# Fitting a helical minibinder to an Hpt domain

How do you grip a mostly helical surface that mixes greasy, polar and charged groups? That is the problem posed by this Hpt domain-containing protein from Methanolobus vulcani. Hydrocarbon side chains favor burial, while amides and charges need partners to replace any water they lose. Our 93-residue minibinder meets the site with two helices.

Target sequence: MLMQTEKTENSSLTADQTHTEPLIFDREALFRQTQNNVNLVQKLIVIYQEEMSKSLNELRTYVQIKDYDKISSCAHNVKGASANMGCMALSCTAAKMQEAAIKCQYDTTFNTLSEMEMQYDILLNYIGEI

Starting binder: RRRRRRREERLERLILLALVAVFQAIIKYAIRNLAGDDDDDDDGETVAVRIGDRWIRLGEDEEEEEEEEDEEERELERYARRRFRRFKRIILQ

Predicted starting complex, target first:
């Protein structure tokens, strides 16, 4: 087993997709996708915040009542919307939520929801600067 | 009976899936309008999205006569078109 080495022998400054924490907010990807149109980005952020607030509220309810089908569908929505906005940490955590819901793992869905809410609070600081 | 309740629950799940598809559609719509493409596309440009295993066209203001299997499909289309129109207003203001 290769012990963790600090050398990046591949001279790669790119994130290793298996072990790298996903970005809270990939600003460059979103601005590239929108051709650097700040007004458009700001409007997409408004739309995303509205949808995320609703989704997190719904997820709280669905986790409490253990409605795994609705957890899975709502997590799928969060995953896709977050990926579209460059919110890769939320997208990754929503994928974990969806998988846990498919497996009916209550403790995992509960802990993952807490993680999503924390990530969303941090995200709000990032997008509030735009 | 139980059939109506199951239909409503299925619609609720489909609506939850629809939100990401409509959000993707609004991003595509906005990028095409941002690029200033002068291909003579009118404002009613349509975007097809996939919700579950169905394809739904968005962007038309008038109701399109489309073959629907039942009331559930019609309700899903109305919901998706309404959300897309709301997002479009935000983008264009």
């Amino acid at each position: 087993m290769l012990m963790q080495t600090e050398k990046t022998e591949n001279s790669s400054l790119t994130a290793d997709q298996t072990h790298t924490e996903p970005l809270i907010f990939d600003r460059e990807a979103l601005f590239r996708q929108t051709q650097n149109n700040v007004n458009l980005v700001q409007k997409l952020i408004v739309i995303y915040q509205e949808e995320m607030s609703k989704s997190l509220n719904e997820l709280r309810t669905y986790v409490q009542i253990k409605d795994y089908d609705k957890i899975s569908s709502c997590a799928h929505n969060v995953k896709g919307a977050s990926a579209n906005m460059g919110c890769m940490a939320l997208s990754c955590t929503a994928a974990k939520m969806q998988e846990a819901a498919i497996k009916c793992q209550y403790d995992t869905t509960f802990n993952t929801l807490s993680e999503m809410e924390m990530q969303y609070d941090i995200l709000l600081n990032y997008i509030g600067e735009i | 009976r139980r059939r109506r309740r199951r239909r409503e629950e299925r619609l609720e799940r489909l609506i939850l899936l629809a939100l990401v598809a409509v959000f993707q559609a609004i991003i595509k719509y906005a990028i095409r309008n941002l690029a200033g493409d002068d291909d003579d596309d009118d404002d009613g440009e349509t975007v097809a999205v996939r919700i579950g295993d169905r394809w739904i066209r968005l962007g038309e203001d008038e109701e399109e006569e489309e073959e629907e299997e039942d009331e559930e499909e019609r309700e899903l289309e109305r919901y998706a078109r309404r959300r897309f129109r709301r997002f479009k207003r935000i983008i264009l203001q």

The structures and binding effects here may be plausible, but they are computed, not measured. Each step makes one or two swaps in the binder and is compared with the running best, initially the starting design.

## Edges of the two helices

Step 1. Binder Gln24, in the first helix, only grazes the target's Asn84. Does Q24R weaken binding?

Result: Yes, the prediction says it does. The variant has no reliable docked pose, and so faint an original contact doesn't explain why. Gln24 stays.

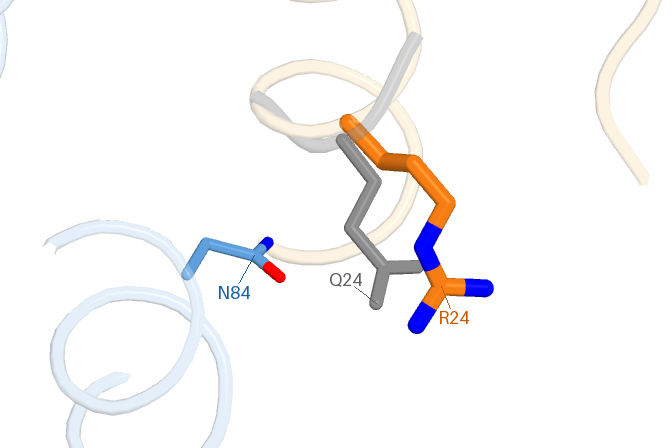
Q24R near target Asn84, with the old side chain gray, the new one orange and target residues blue. Dashes in these pictures mark polar contacts in a single prediction; a bond that most other predictions lack is treated as absent in the text.

Step 2. Binder Phe87, in the second helix, rests against the target's Ile47 and Glu51. Would F87W disrupt binding?

Result: No, predicted binding looks undisturbed. Tryptophan keeps the Ile47 contact but loses Glu51, so the larger ring seems to offer no advantage. Phe87 stays.

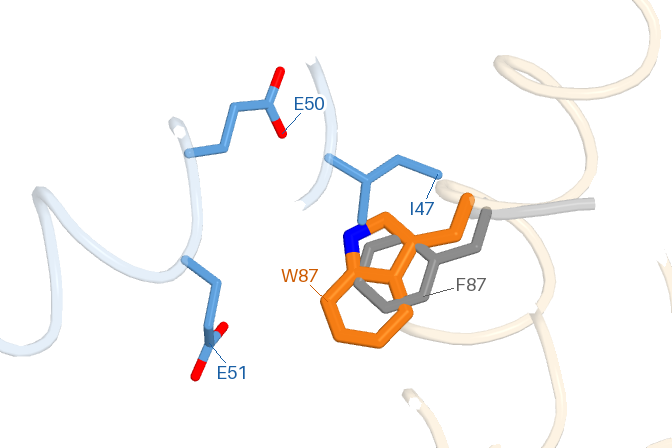
F87W beside target Ile47, Glu50 and Glu51.

Step 3. Binder Glu12 forms a salt bridge with the target's Lys70, and binder Leu17 leans on target His76. True or false: E12R+L17I changes binding very little.

Result: True, as modelled. Arg12 finds no steady partner and Ile17 only brushes His76, suggesting that neither original contact is essential here. Neither swap is kept.

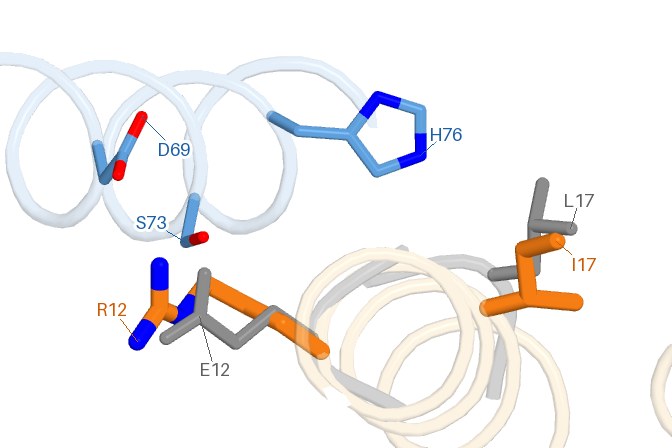
E12R+L17I near target Asp69, Ser73 and His76, with the old binder overlaid on the new pose.

Step 4. Binder Leu34 lies against Asn37 in a target loop, while binder Gln24 skims target Asn84. Is binding preserved in the Q24S+L34S variant?

Result: No, it's predicted to be reduced, and the pose becomes uncertain. Both replacements of Gln24 have now accompanied a loss, but shortening Leu34 could also be responsible. Both swaps are dropped.

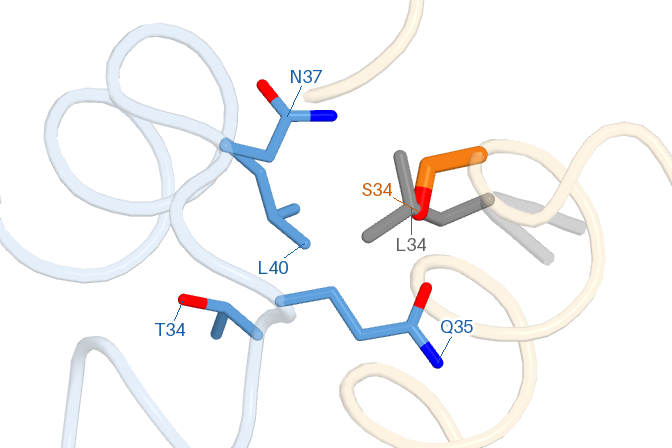
L34S beside target Thr34, Gln35, Asn37 and Leu40.

Step 5. Binder Arg83 pairs with the target's Glu51, close to the like charge of target Lys54. Binder Phe87 touches target Ile47 and Glu51. Would one anticipate R83K+F87Y to bind less well than the running best?

Result: No; one would anticipate better binding from the model. Lys83 keeps the same charged neighbors, while Tyr87 retains the ring's packing and adds a hydrogen bond to Glu51. A hydroxyl plausibly suits this boundary between hydrocarbon and charge, though the swaps aren't tested separately. Both carry forward.

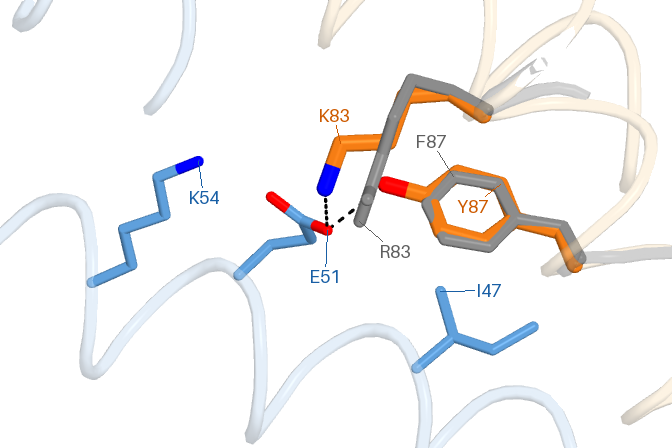
R83K+F87Y facing target Ile47, Glu51 and Lys54.

## Along the face of the first helix

Step 6. Binder Leu16 now sits against the target's Tyr62, Lys70, Ser73 and Cys74, and binder Ile31 meets target Gln33. Does binding survive L16G+I31V intact?

Result: Yes, and it is predicted to improve. Gly16 and Val31 make only light contacts, while binder Glu12 gains a hydrogen bond involving backbone with target Ser73. Less bulk may let the helix settle more comfortably, though either swap could be the cause. Both join the running best.

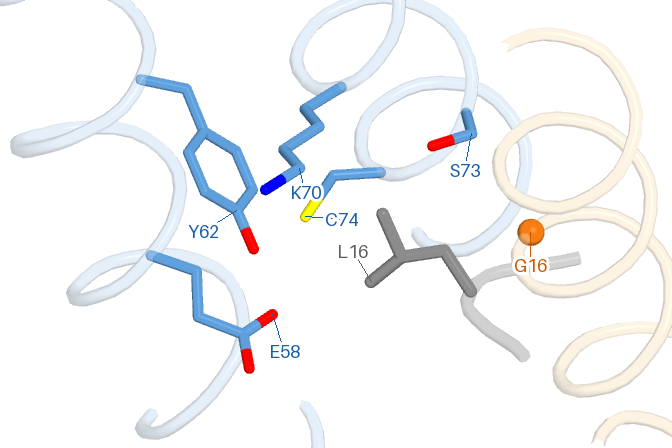
L16G near target Tyr62, Lys70, Ser73 and Cys74.

Step 7. Binder Phe23 nestles among the target's Ile47, Tyr48, Ala81, Asn84 and Met85. One turn along, binder Ile27 touches target Gln33 and Leu44. Does F23Q+I27Y weaken binding?

Result: Yes, predicted binding falls sharply. Gln23 keeps only Ala81, although Tyr27 reaches more target residues and hydrogen-bonds to Gln33. A polar amide probably fills this largely greasy pocket poorly, but the bulky tyrosine may share the blame. Neither is kept.

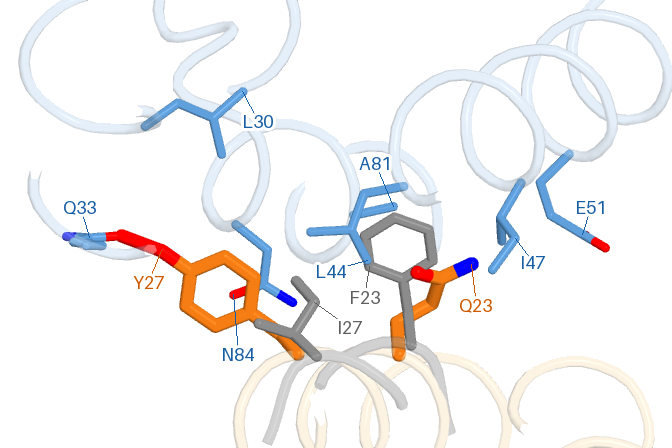
F23Q+I27Y among target Gln33, Leu44, Ile47, Ala81 and Asn84.

Step 8. Binder Leu17 rests on the target's His76, and binder Ala30 on target Leu40. Would L17Q+A30G disrupt binding?

Result: No, the model has it enhancing binding. Both contacts become fainter at this step, so they don't explain the gain or reveal which swap delivers it. Both carry forward.

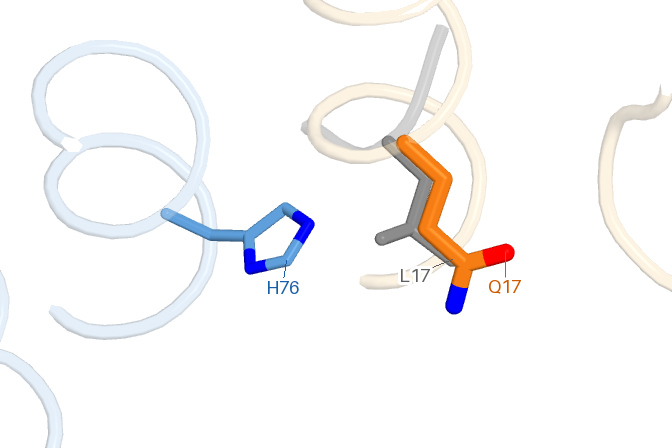
L17Q next to target His76.

Step 9. Binder Val20 presses against the target's His76, Asn77 and Gly80. True or false: compared with the running best, V20G changes binding very little.

Result: False; computed binding improves. The backbone of Gly20 hydrogen-bonds to target Asn84, and binder Ile15 and Gly16 gain backbone-mediated bonds to Asn77. Glycine usually costs a helix stability, but here removing the side chain appears to let the main chain approach the target's amides. This variant becomes the running best.

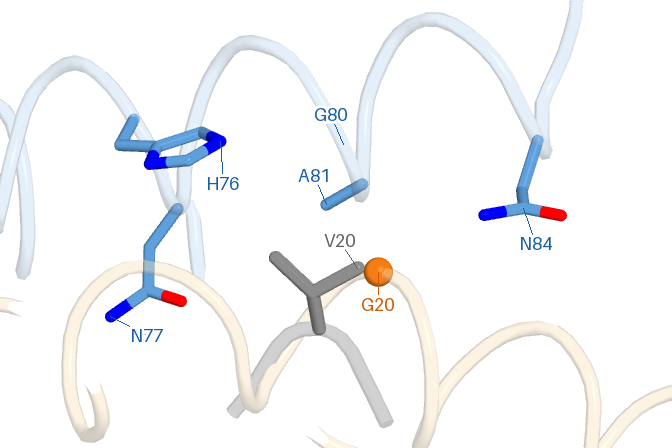
V20G opposite target His76, Asn77, Gly80, Ala81 and Asn84.

Step 10. Binder Leu19 spans the target's Glu51 and Asn77, with a backbone hydrogen bond to the latter. Is binding preserved in the L19A variant?

Result: No, it's expected to be reduced. Alanine still touches Asn77 but misses Glu51, and the backbone bonds at binder positions 15, 16, 19 and 20 disappear. Leucine's reach may hold the helix where those bonds can form. Leu19 stays.

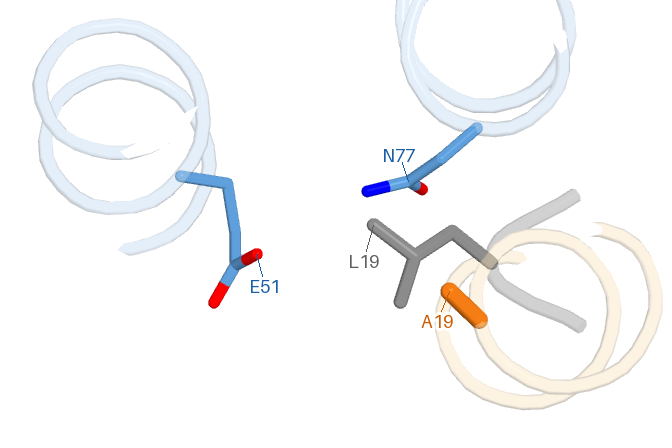
L19A by target Glu51 and Asn77.

Step 11. Binder Glu12 pairs with the target's Lys70 and touches its Asp69 and Ser73, while binder Phe23 fills the pocket between target Ile47 and Met85. Would one anticipate E12D+F23M to bind less well than the running best?

Result: No, comparable binding is predicted. Asp12 keeps the salt bridge, and Met23 keeps every pocket contact except Tyr48. Set beside the glutamine variant, this suggests that nonpolar bulk matters more here than an aromatic ring. The running best is unchanged.

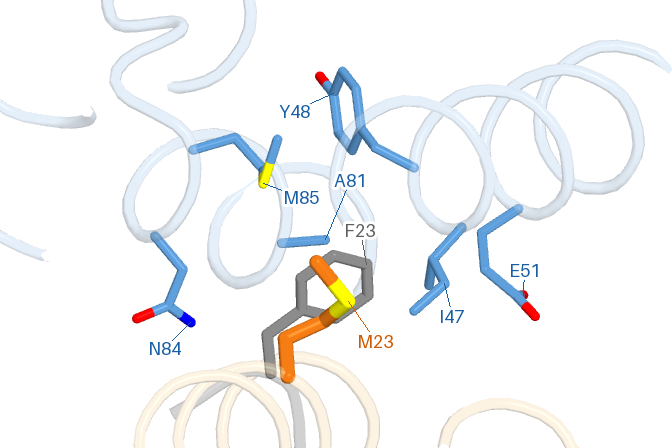
F23M among target Ile47, Tyr48, Ala81, Asn84 and Met85.

## The C-terminal end and the middle of the first helix

Step 12. Binder Arg86 forms a salt bridge with the target's Glu50, and the binder's last residue, Gln93, has a backbone hydrogen bond with target Lys43. Does binding survive R86N+Q93L intact?

Result: No, it weakens greatly in the prediction, leaving no trustworthy pose. Asparagine cannot supply arginine's charge, and leucine makes the tail greasier, but their effects can't be separated. Both are discarded.

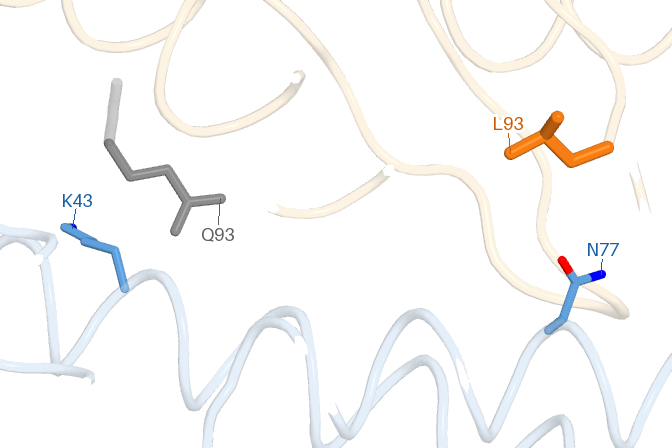
Q93L with target Lys43 and Asn77, the variant overlaid on the earlier design's pose.

Step 13. Neither binder Ala21 nor binder Leu92 has a lasting contact with the target. Does A21V+L92N weaken binding?

Result: No, modelled binding looks unaffected. The new residues also stay clear of the target, which probably explains the tolerance. Neither is adopted.

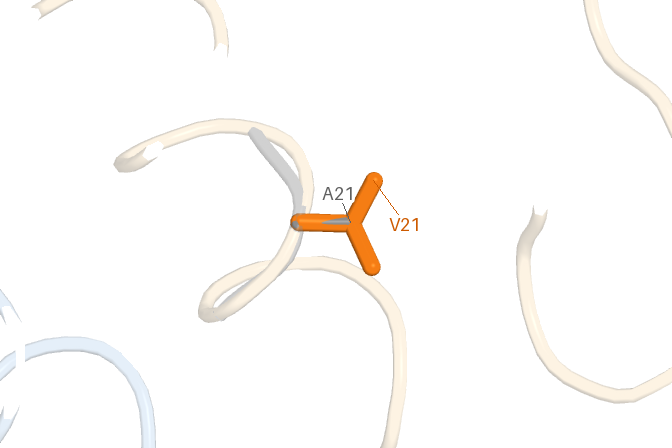
A21V, with no target residue near enough to draw.

Step 14. Binder Ile15 and Gly20 make backbone hydrogen bonds with the target's Asn77 and Asn84, respectively. Would I15L+G20N disrupt binding?

Result: Yes, binding is predicted to suffer. Leu15 keeps its bond, and Asn20 touches target Gly80 and bonds to Asn84, but the main-chain bond between binder Gly16 and target Asn77 is lost. As with valine, a side chain at position 20 may hold the helix away, although this pair doesn't isolate it. Both are dropped.

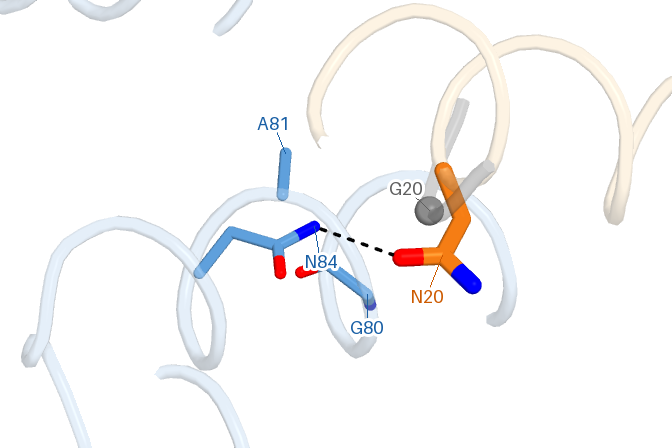
G20N facing target Gly80, Ala81 and Asn84.

Step 15. Binder Lys83 pairs with the target's Glu51, and binder Ile91 rests on target Ile47. True or false: K83Q+I91L changes binding very little.

Result: True, by prediction. Gln83 gives up the salt bridge, binder Arg86 switches from target Glu50 to Glu51, and Leu91 extends its packing to target Leu40 and Leu44. Gains and losses may cancel. The running best stands.

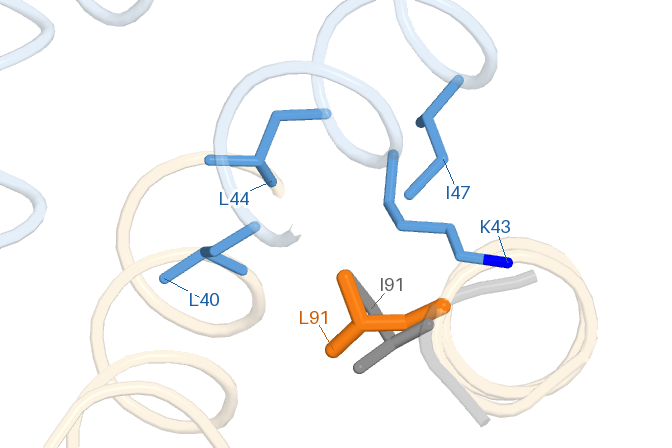
I91L against target Leu40, Lys43, Leu44 and Ile47.

Step 16. Binder Ile15 and Ala18 both make backbone hydrogen bonds with the target's Asn77. Is binding preserved in the I15L+A18V variant?

Result: Yes, essentially preserved in the model. Both bonds persist, as suits contacts that depend little on side chains. This also points toward G20N as the likelier cause of the loss in step 14. Neither swap is kept.

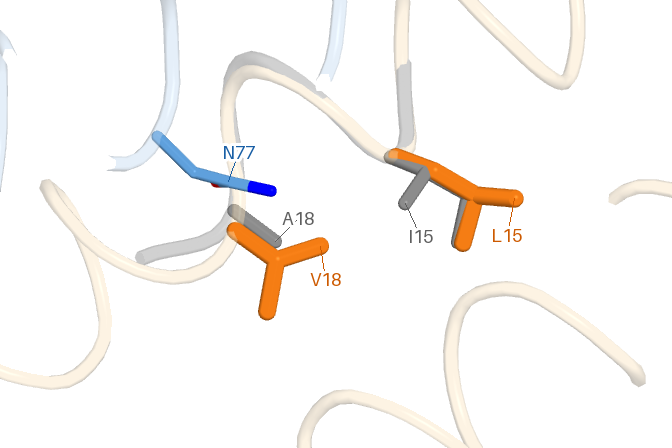
I15L+A18V beside target Asn77.

## What this target wants

The overall best is the design from step 9, carrying L16G+L17Q+V20G+A30G+I31V+R83K+F87Y. It has a confidently modelled interface and is predicted to bind far better than the start.

Final binder: RRRRRRREERLERLIGQALGAVFQAIIKYGVRNLAGDDDDDDDGETVAVRIGDRWIRLGEDEEEEEEEEDEEERELERYARRKFRRYKRIILQ

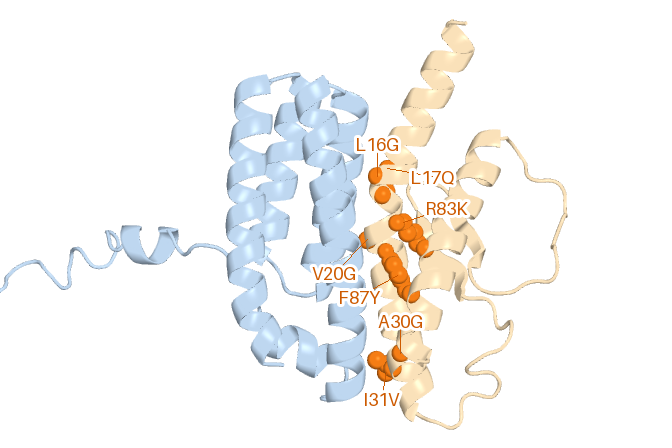
The final complex, with the target pale blue, the binder pale orange and side chains changed from the start as orange spheres.

The predictions favor a first helix that lies close to the target's Asn77 and Asn84, with glycine at binder position 20 and probably at 16. Beside that close approach, they favor leucine at 19 and a large nonpolar residue, phenylalanine or methionine, at 23 to fill the pocket lined by target Ile47, Ala81 and Met85.

On the second helix, the favored design covers target Ile47 with binder Tyr87, Ile90 and Ile91. Tyr87 also hydrogen-bonds to target Glu51, and positive charges at binder positions 83 and 86 meet target Glu51 and Glu50. Binder positions 12, 15, 18, 21 and 92 look more forgiving.

The models argue against adding a side chain at binder position 20, trimming Leu19 or replacing Gln24. They also disfavor a polar residue at 23 paired with a bulky one at 27, and changing Arg86 and Gln93 together.